The target is an RNA polymerase sigma-70 region 4 domain-containing protein from Eubacteriales.

Target sequence: MMTARAAALRQWIGRAKKIHDKLYPYEQAVRNLDGACGIDSICRERDRLRAKEAAARLELYDLLTNAVLPPRQFTILNLHYLQYESWTAIANKLNIERRYALQIHLQAIERLASQREINKGFLLGASP

Starting minibinder sequence: MSRFERRKRRIRRRLERKLEELRRSQENNAAVEQKISKLIFLLRMVDSDGPESYELLARIDEKIKKLS

Computed backbone of the complex, before any changes:
């Protein structure tokens, strides 16, 4: 079981992917409405979400680049949360078992949570 | 060519130059590989599909400066 700090951190680093997934119906709607009347509000929301995702990606980039992580832990977080790869794809790329990739993922989250000076910013803004 | 695209191109050139310098060094350690990954990420952010944003370009430029 993860500590409360580690669980909050995992939720925070997943923000970009959540926005990315939320974008899917808007990207589909823009494609399906191509040139149709009333598309402006859908396009505005798509663009807002694209901008929100970009900001979240840069914030996660800052966290990961400031952290002290073993190379494999850094790689797994980058592939999953910034490159949006599935655990199966990651395991195949690293030539390891999927279960082992998930273990490295947990170790990475715990290591990030222990580095309080680096991750202080996410806790101060965690209310939203 | 627009002012935005000119700025975008300048930032891309800086990233490409840094990336090429690392690849030419022929050092092959974890620190170099990590820096290459960072540069590739920033290149993808520069080339991402989205509305034109001077703020995004400024944030990327800020991160490039931290890599030096």
């Amino acid at each position: 079981m993860m500590t409360a700090r580690a669980a909050a951190l995992r939720q925070w680093i997943g923000r970009a992917k959540k926005i990315h997934d939320k974008l899917y119906p808007y990207e589909q709607a823009v494609r399906n409405l191509d040139g149709a009347c009333g598309i402006d509000s859908i396009c505005r929301e798509r663009d807002r979400l694209r901008a929100k995702e970009a900001a979240a990606r840069l914030e996660l980039y800052d966290l990961l680049t400031n952290a002290v992580l073993p190379p494999r832990q850094f790689t797994i977080l980058n592939l999953h949360y910034l490159q949006y790869e599935s655990w199966t794809a990651i395991a195949n790329k690293l030539n390891i078992e999927r279960r082992y990739a998930l273990q490295i993922h947990l170790q990475a989250i715990e290591r990030l949570a222990s580095q309080r000076e680096i991750n202080k910013g996410f806790l101060l803004g965690a209310s939203p | 060519m627009s002012r935005f695209e000119r700025r975008k191109r300048r930032i891309r050139r800086r990233l490409e130059r840094k990336l090429e310098e690392l690849r030419r060094s022929q050092e092959n350690n974890a620190a170099v590989e990590q820096k290459i990954s960072k540069l590739i990420f920033l290149l993808r952010m520069v080339d991402s599909d989205g509305p034109e944003s001077y703020e995004l370009l400024a944030r990327i430029d800020e991160k490039i400066k931290k890599l030096s």

Every structure and binding effect described here is a computer prediction, not a measurement.

## Step 1: positions 38 and 67

What K to D at position 38 and L to A at position 67 are predicted to do to binding is weaken it greatly. In the starting design, which is our reference, the binder's K38 in helix 2 lies against target Y61 and T65, while its L67 in helix 3 grazes Y61. The variant has no reliable placement on the target. Both swaps shorten a side chain, so lost cover over Y61 is a possible cause.

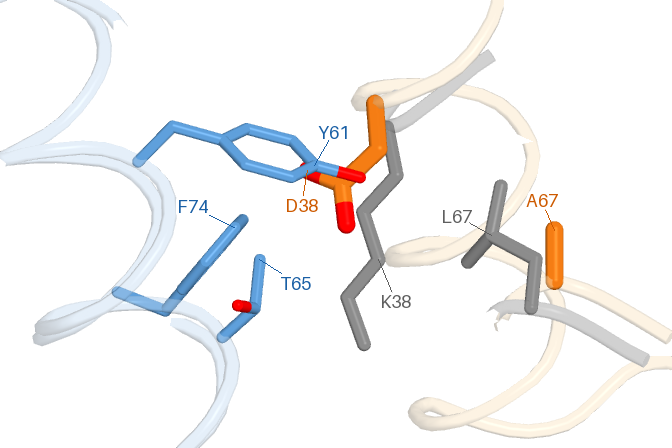
K to D at binder position 38 and L to A at 67, overlaid on the reference pose near target Y61, T65 and F74, with old side chains gray, new ones orange and target residues blue. In every panel, a dashed line is a polar contact in that particular model; the text goes by what most predictions agree on, which may be fewer bonds.

## Step 2: positions 63 and 67

As far as predicted binding goes, K to D at position 63 with L to K at position 67 is highly detrimental. The binder's K63, in helix 3, rests on target L58 and Y61 and forms a salt bridge with D62. Aspartate would face D62 with a like charge, which may explain why no dependable pose emerges, though the swap at 67 could contribute.

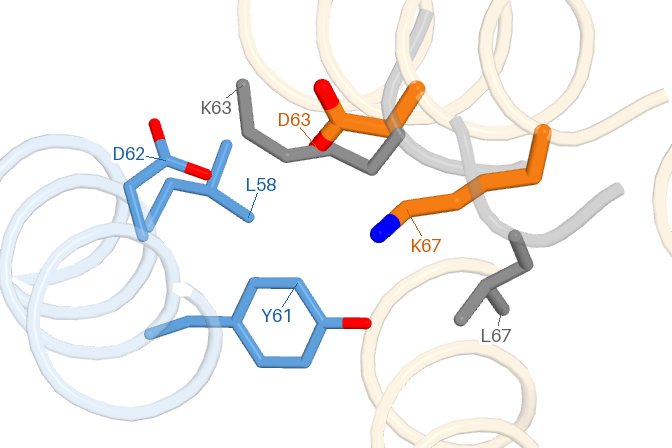
K to D at binder position 63 and L to K at 67, overlaid near target L58, Y61 and D62.

## Step 3: positions 45 and 59

With M to N at position 45 and R to L at position 59, the modelled interface is likely far worse than that of the reference. The binder's M45, in helix 2, sits on target A54, R57 and L58, and its R59, in helix 3, also meets L58. The variant docks differently: its N45 only brushes target N78 and Q83, and its L59 lies on Y61 and D62. A short amide is probably a poor substitute for methionine on this greasy patch.

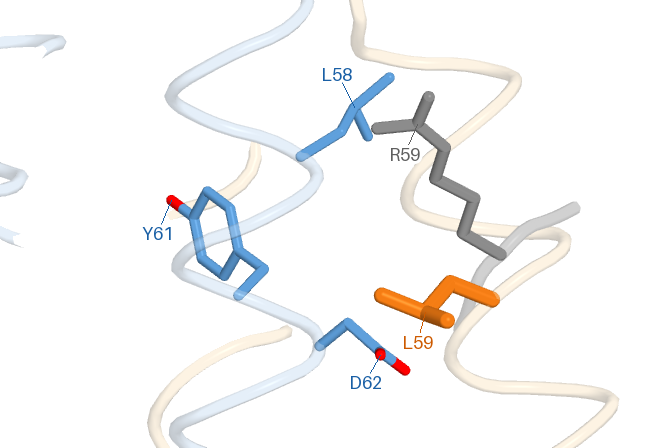
R to L at binder position 59, with the old binder overlaid on the new pose, near target L58, Y61 and D62.

## Step 4: positions 41 and 51

The variant with F to W at position 41 and P to Y at position 51 shows a large loss in predicted affinity. The binder's F41, in helix 2, contacts target R57, Y61 and L82, and its loop residue P51 touches target D47. The model cannot place the variant with confidence. Tryptophan may be too bulky, or the loop may need proline's rigidity.

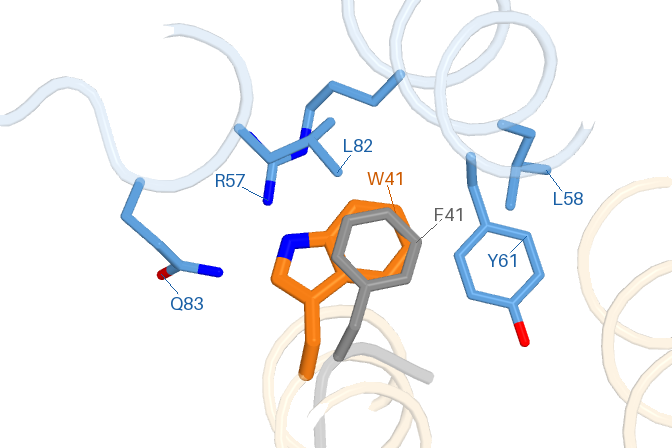
F to W at binder position 41, overlaid near target R57, L58, Y61, L82 and Q83.

## Step 5: positions 42 and 50

The variant with L to M at position 42 and G to A at position 50 is expected to bind much more weakly than the reference. The binder's L42, in helix 2, leans on target Y61. In a different pose, methionine reaches Y61, L64, T65 and F74, while binder position 50, in the loop, loses its faint touch on target R50. Wider contact at one residue need not mean a better interface overall.

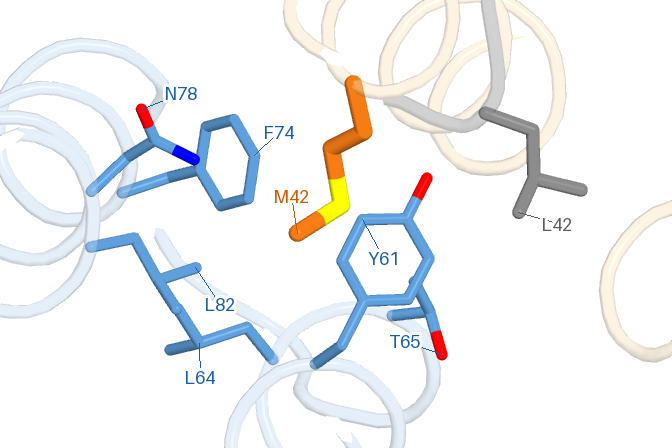
L to M at binder position 42, with the old binder overlaid on the new pose, near target Y61, L64, T65 and F74.

## Step 6: positions 38 and 44

What K to S at position 38 and R to Y at position 44 do to computed binding is weaken it sharply. The binder's R44, in helix 2, hydrogen-bonds to target Q83, and a rigid ring may be unable to keep that bond. Serine also lacks the reach that lets binder K38 cover target Y61 and T65. Either swap could explain the lack of a credible pose.

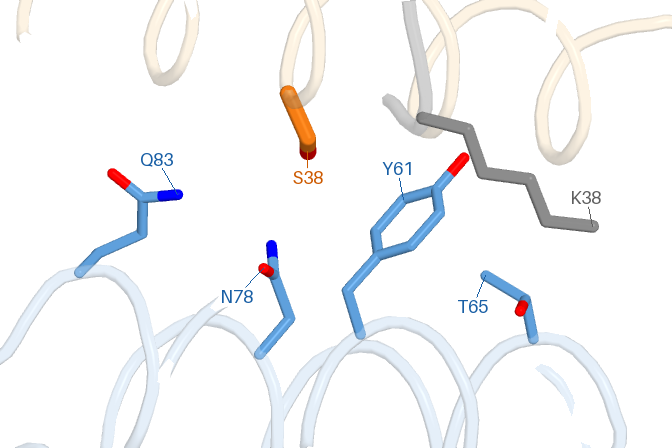
K to S at binder position 38, overlaid near target Y61, T65, N78 and Q83.

## Step 7: positions 44 and 49

For predicted binding, R to V at position 44 with D to L at position 49 is detrimental. Valine's side chain cannot hydrogen-bond, and the link to target Q83 disappears. Binder position 49, in the loop, trades a light touch on target R50 for one on A54. As the pose shifts, binder L56 gains target A55, but binder A30, Q34 and F41 lose target P71, F74 and R57, respectively. These losses probably outweigh the gain.

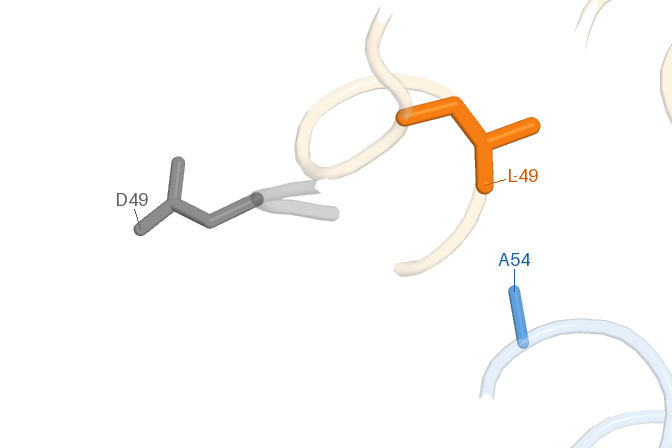
D to L at binder position 49, with the old binder overlaid on the new pose, near target A54.

## Step 8: positions 38 and 45

With K to S at position 38 and M to Q at position 45, the computed interface is likely far poorer than the reference's. No trustworthy pose is found. Serine presumably leaves target Y61 and T65 less covered, while glutamine brings a polar tip to the patch around target A54 and L58 that methionine occupied.

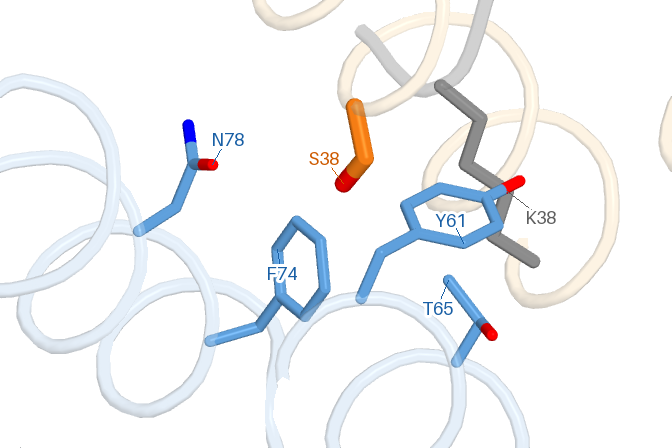
K to S at binder position 38, near target Y61, T65, F74 and N78.

## Step 9: positions 37 and 67

Swapping S to P at position 37 and L to H at position 67 gives a large drop in predicted affinity. The binder's S37 and L67 only skim target F74 and Y61, respectively, so their contacts hardly explain the loss of a reliable pose. Proline may distort helix 2, since it cannot donate a backbone hydrogen bond. Every variant altered at 67 has also fared badly, so that leucine may matter more than it appears to.

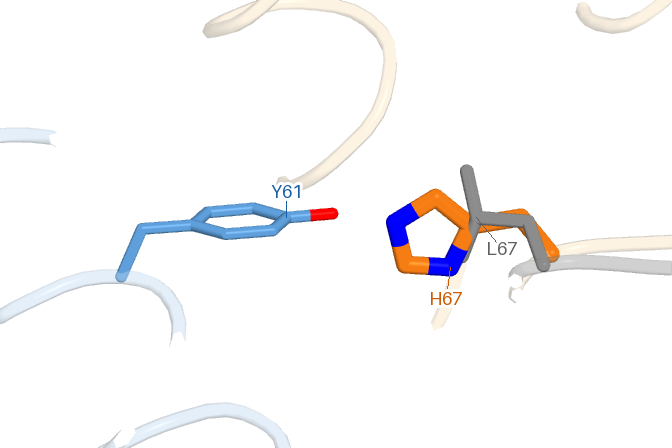
L to H at binder position 67, overlaid near target Y61.

## Step 10: positions 38 and 59

The variant with K to R at position 38 and R to Y at position 59 will presumably bind far more weakly than the reference, and its modelled placement is uncertain. Arginine keeps lysine's charge and reach, so its broad, flat tip may fit poorly against target Y61 and T65. Alternatively, tyrosine may be too stiff to replace binder R59 beside target L58.

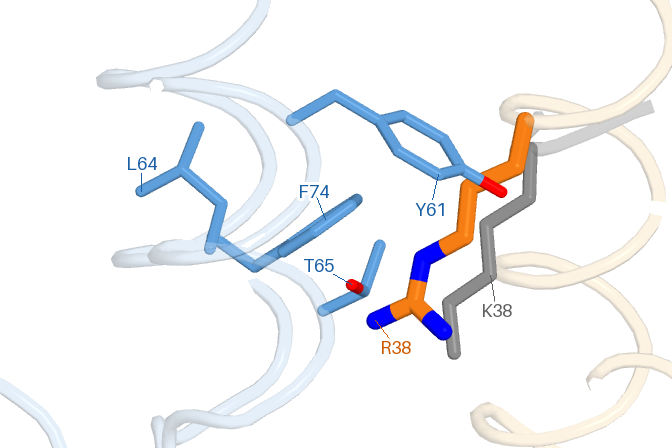
K to R at binder position 38, overlaid near target Y61, L64, T65 and F74.

## Step 11: positions 41 and 44

What F to I at position 41 and R to S at position 44 are predicted to do to binding is strengthen it. The binder's I41 keeps target Y61 and exchanges R57 and L82 for F74 and N78, while its S44 preserves the hydrogen bond to target Q83. Binder M45 gains target Y61 and loses A54, binder P51 settles on target R50 and A51, and binder A30 and Q34 leave target P71 and F74. The smaller side chains may let helix 2 seat more snugly. Both swaps are carried into the new reference.

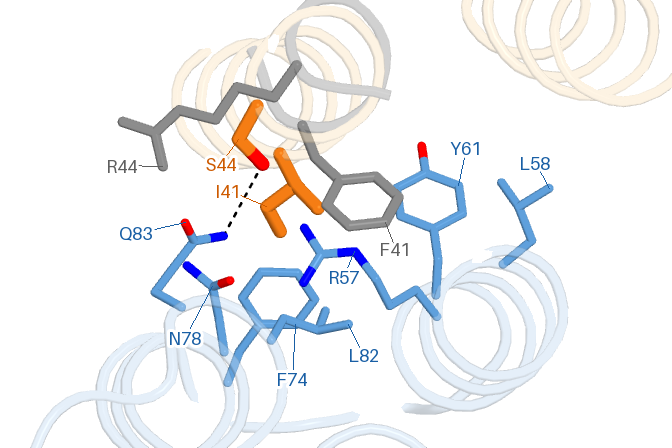
F to I at binder position 41 and R to S at 44, near target R57, Y61, F74, N78, L82 and Q83.

## Step 12: positions 45 and 59

As far as modelled binding goes, M to F at position 45 with R to K at position 59 is beneficial. The binder's F45 keeps methionine's contacts with target R57, L58 and Y61 and adds L82, which binder position 41 gave up in the previous step. Its K59 lies on target L58 as arginine did. The ring plausibly fills this hydrophobic site better, though neither swap is tested alone. The reference takes on both.

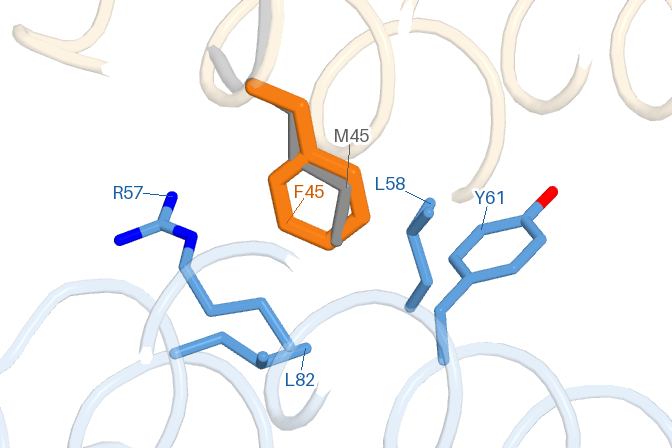
M to F at binder position 45, near target R57, L58, Y61 and L82.

## Step 13: positions 42 and 49

With L to F at position 42 and D to P at position 49, the predicted interface is likely much worse than the reference's. The variant finds no convincing pose. A ring in place of binder L42 may crowd target Y61, and proline may force an unfavorable bend on the loop where binder D49 just reaches target R50.

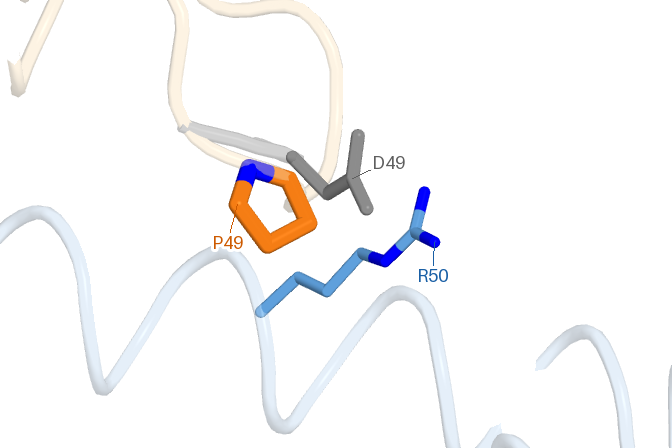
D to P at binder position 49, overlaid near target R50.

## Step 14: positions 42 and 44

The variant with L to W at position 42 and S to L at position 44 suffers a steep loss in computed affinity, with no reliable pose. Tryptophan puts still more bulk against target Y61, and leucine cannot make the hydrogen bond from binder S44 to target Q83. Both changes echo earlier losses, and either could be responsible.

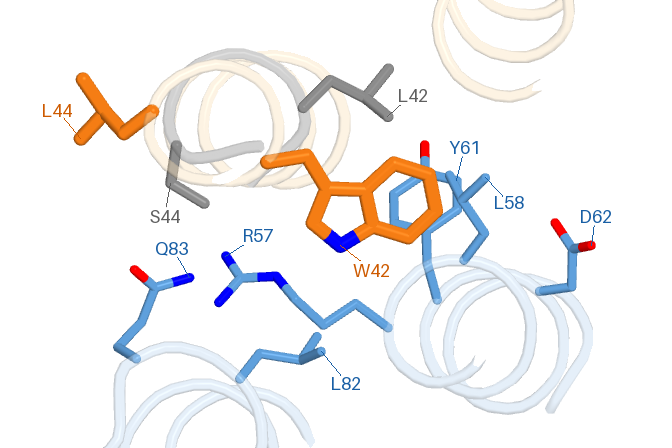
L to W at binder position 42 and S to L at 44, overlaid near target R57, L58, Y61, L82 and Q83.

## Step 15: positions 45 and 56

The variant with F to Q at position 45 and L to M at position 56 is expected to bind far more weakly than the reference. Glutamine leaves target R57, L58, Y61 and L82 to hydrogen-bond with N78 and rest on Q83. In helix 3, binder position 56 keeps target L58 but trades A54 for Y61. The shifted pose brings binder K38 onto target F74, while binder S44 and P51 lose target Q83 and R50. The new hydrogen bond apparently cannot make up for these losses.

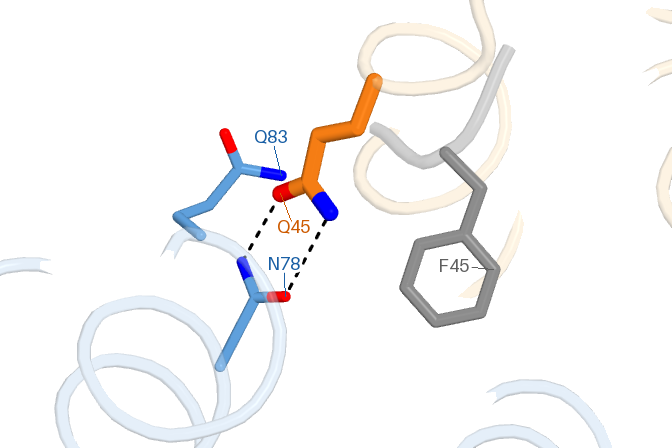
F to Q at binder position 45, with the old binder overlaid on the new pose, near target N78 and Q83.

## Step 16: positions 11, 34 and 48

What I to V at position 11, Q to F at position 34 and S to A at position 48 do to predicted binding is strengthen it. In helix 2, binder Q34 has no lasting contact in the reference, whereas F34 lies against target F74. Binder A48, in the loop, newly grazes target R57, and position 11, in helix 1, stays out of the interface. The meeting of aromatic rings is the likeliest cause, though it is not isolated. All three swaps pass into the reference.

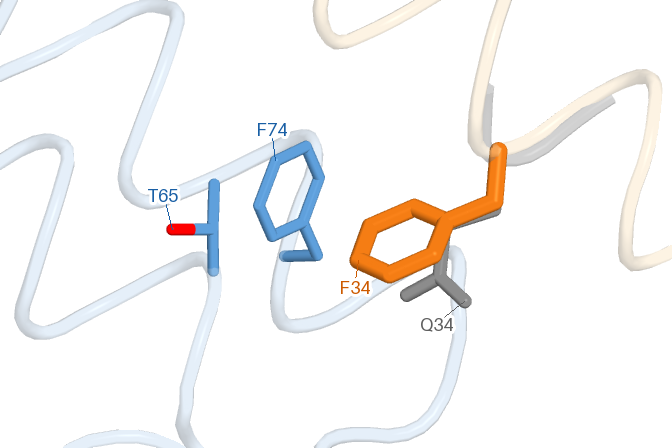
Q to F at binder position 34, near target T65 and F74.

## Step 17: positions 21, 28 and 49

For computed binding, the combination of E to R at position 21, N to Q at position 28 and D to Y at position 49 is roughly neutral. Binder positions 21 and 28 make no stable target contact before or after. The binder's Y49 spreads over target R50, E53 and A54 and hydrogen-bonds to E53 and R57. However, binder P51 loses target R50, A51 and A54, and binder E52 moves onto target R50 and the like-charged D47. Gains and losses seem to cancel, and the reference is unchanged.

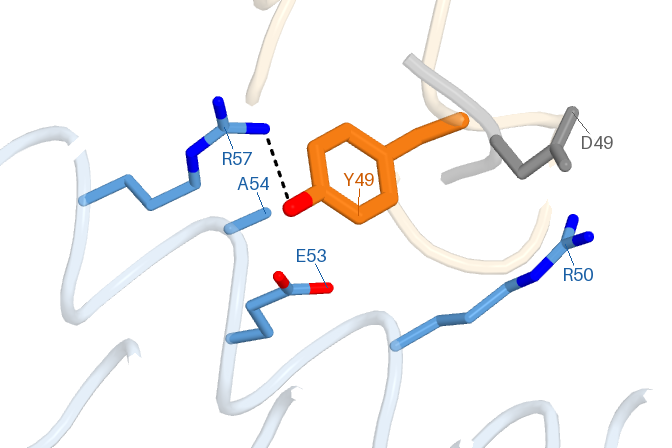
D to Y at binder position 49, near target R50, E53, A54 and R57.

## Step 18: positions 30 and 33

With A to E at position 30 and E to R at position 33, the predicted interface is likely about equal to the reference's. Neither helix 2 position has a lasting target contact beforehand, and afterward only binder E30 brushes target P71. These charges probably point mostly into solvent, and the swaps are not kept.

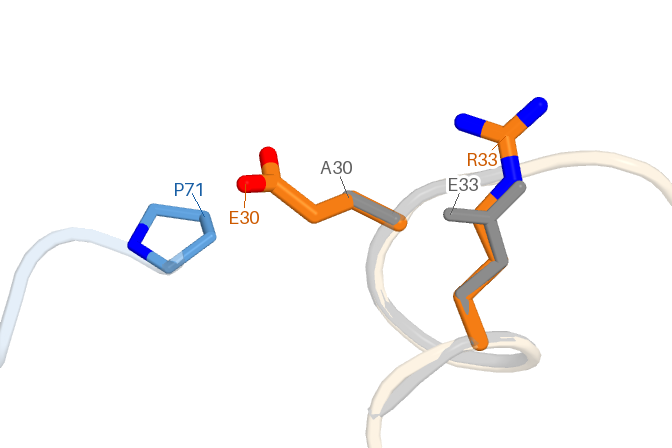
A to E at binder position 30 and E to R at 33, near target P71.

## Step 19: positions 2, 28 and 30

The variant with S to T at position 2, N to Q at position 28 and A to E at position 30 shows essentially no change in predicted affinity. Neither the binder's loop positions 2 and 28 nor its position 30 engages the target steadily, before or after, which probably explains the result. The reference stands.

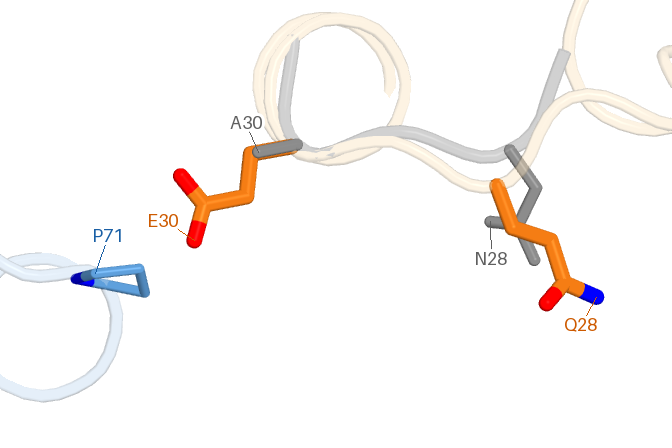
A to E at binder position 30 and N to Q at 28, near target P71.

## What the predictions favor

The best design is the reference from step 16, which combines the swaps of steps 11, 12 and 16. It has a confidently modelled interface and is predicted to bind far better than the starting design.

Final sequence: MSRFERRKRRVRRRLERKLEELRRSQENNAAVEFKISKLIILLSFVDADGPESYELLAKIDEKIKKLS

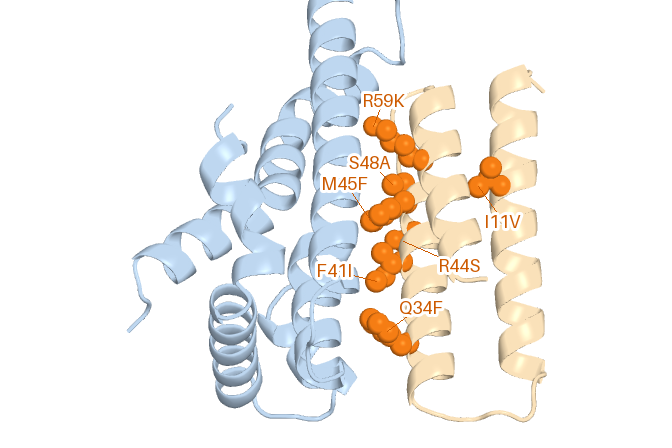
The final complex, with the target pale blue, the binder pale orange and side chains that differ from the start as orange spheres.

The predictions favor hydrophobic cover for the target's helical surface around L58, Y61, F74 and L82, supplied largely by binder helix 2. Aromatic rings suit binder position 45, against target R57, L58, Y61 and L82, and position 34, against target F74. Medium aliphatic side chains suit binder positions 41 and 42, beside target Y61, and 56, on target A54 and L58. The binder's P51 adds cover over target R50, A51 and A54.

Among the polar residues, the favored design has a small hydrogen-bonding serine at binder position 44 for target Q83. It has lysines at 38, along target Y61 and T65, at 59, on target L58, and at 63, paired with target D62.

Because the swaps always come in combination, the warnings are inferences. The predictions disfavor amides at binder position 45, tryptophan at 41, rings or methionine at 42, nonpolar or aromatic residues at 44 and 59, an acid at 63, new prolines at 37 or 49, and replacement of K38 or L67. The swaps tried at binder positions 2, 21, 28, 30 and 33 appear to matter little.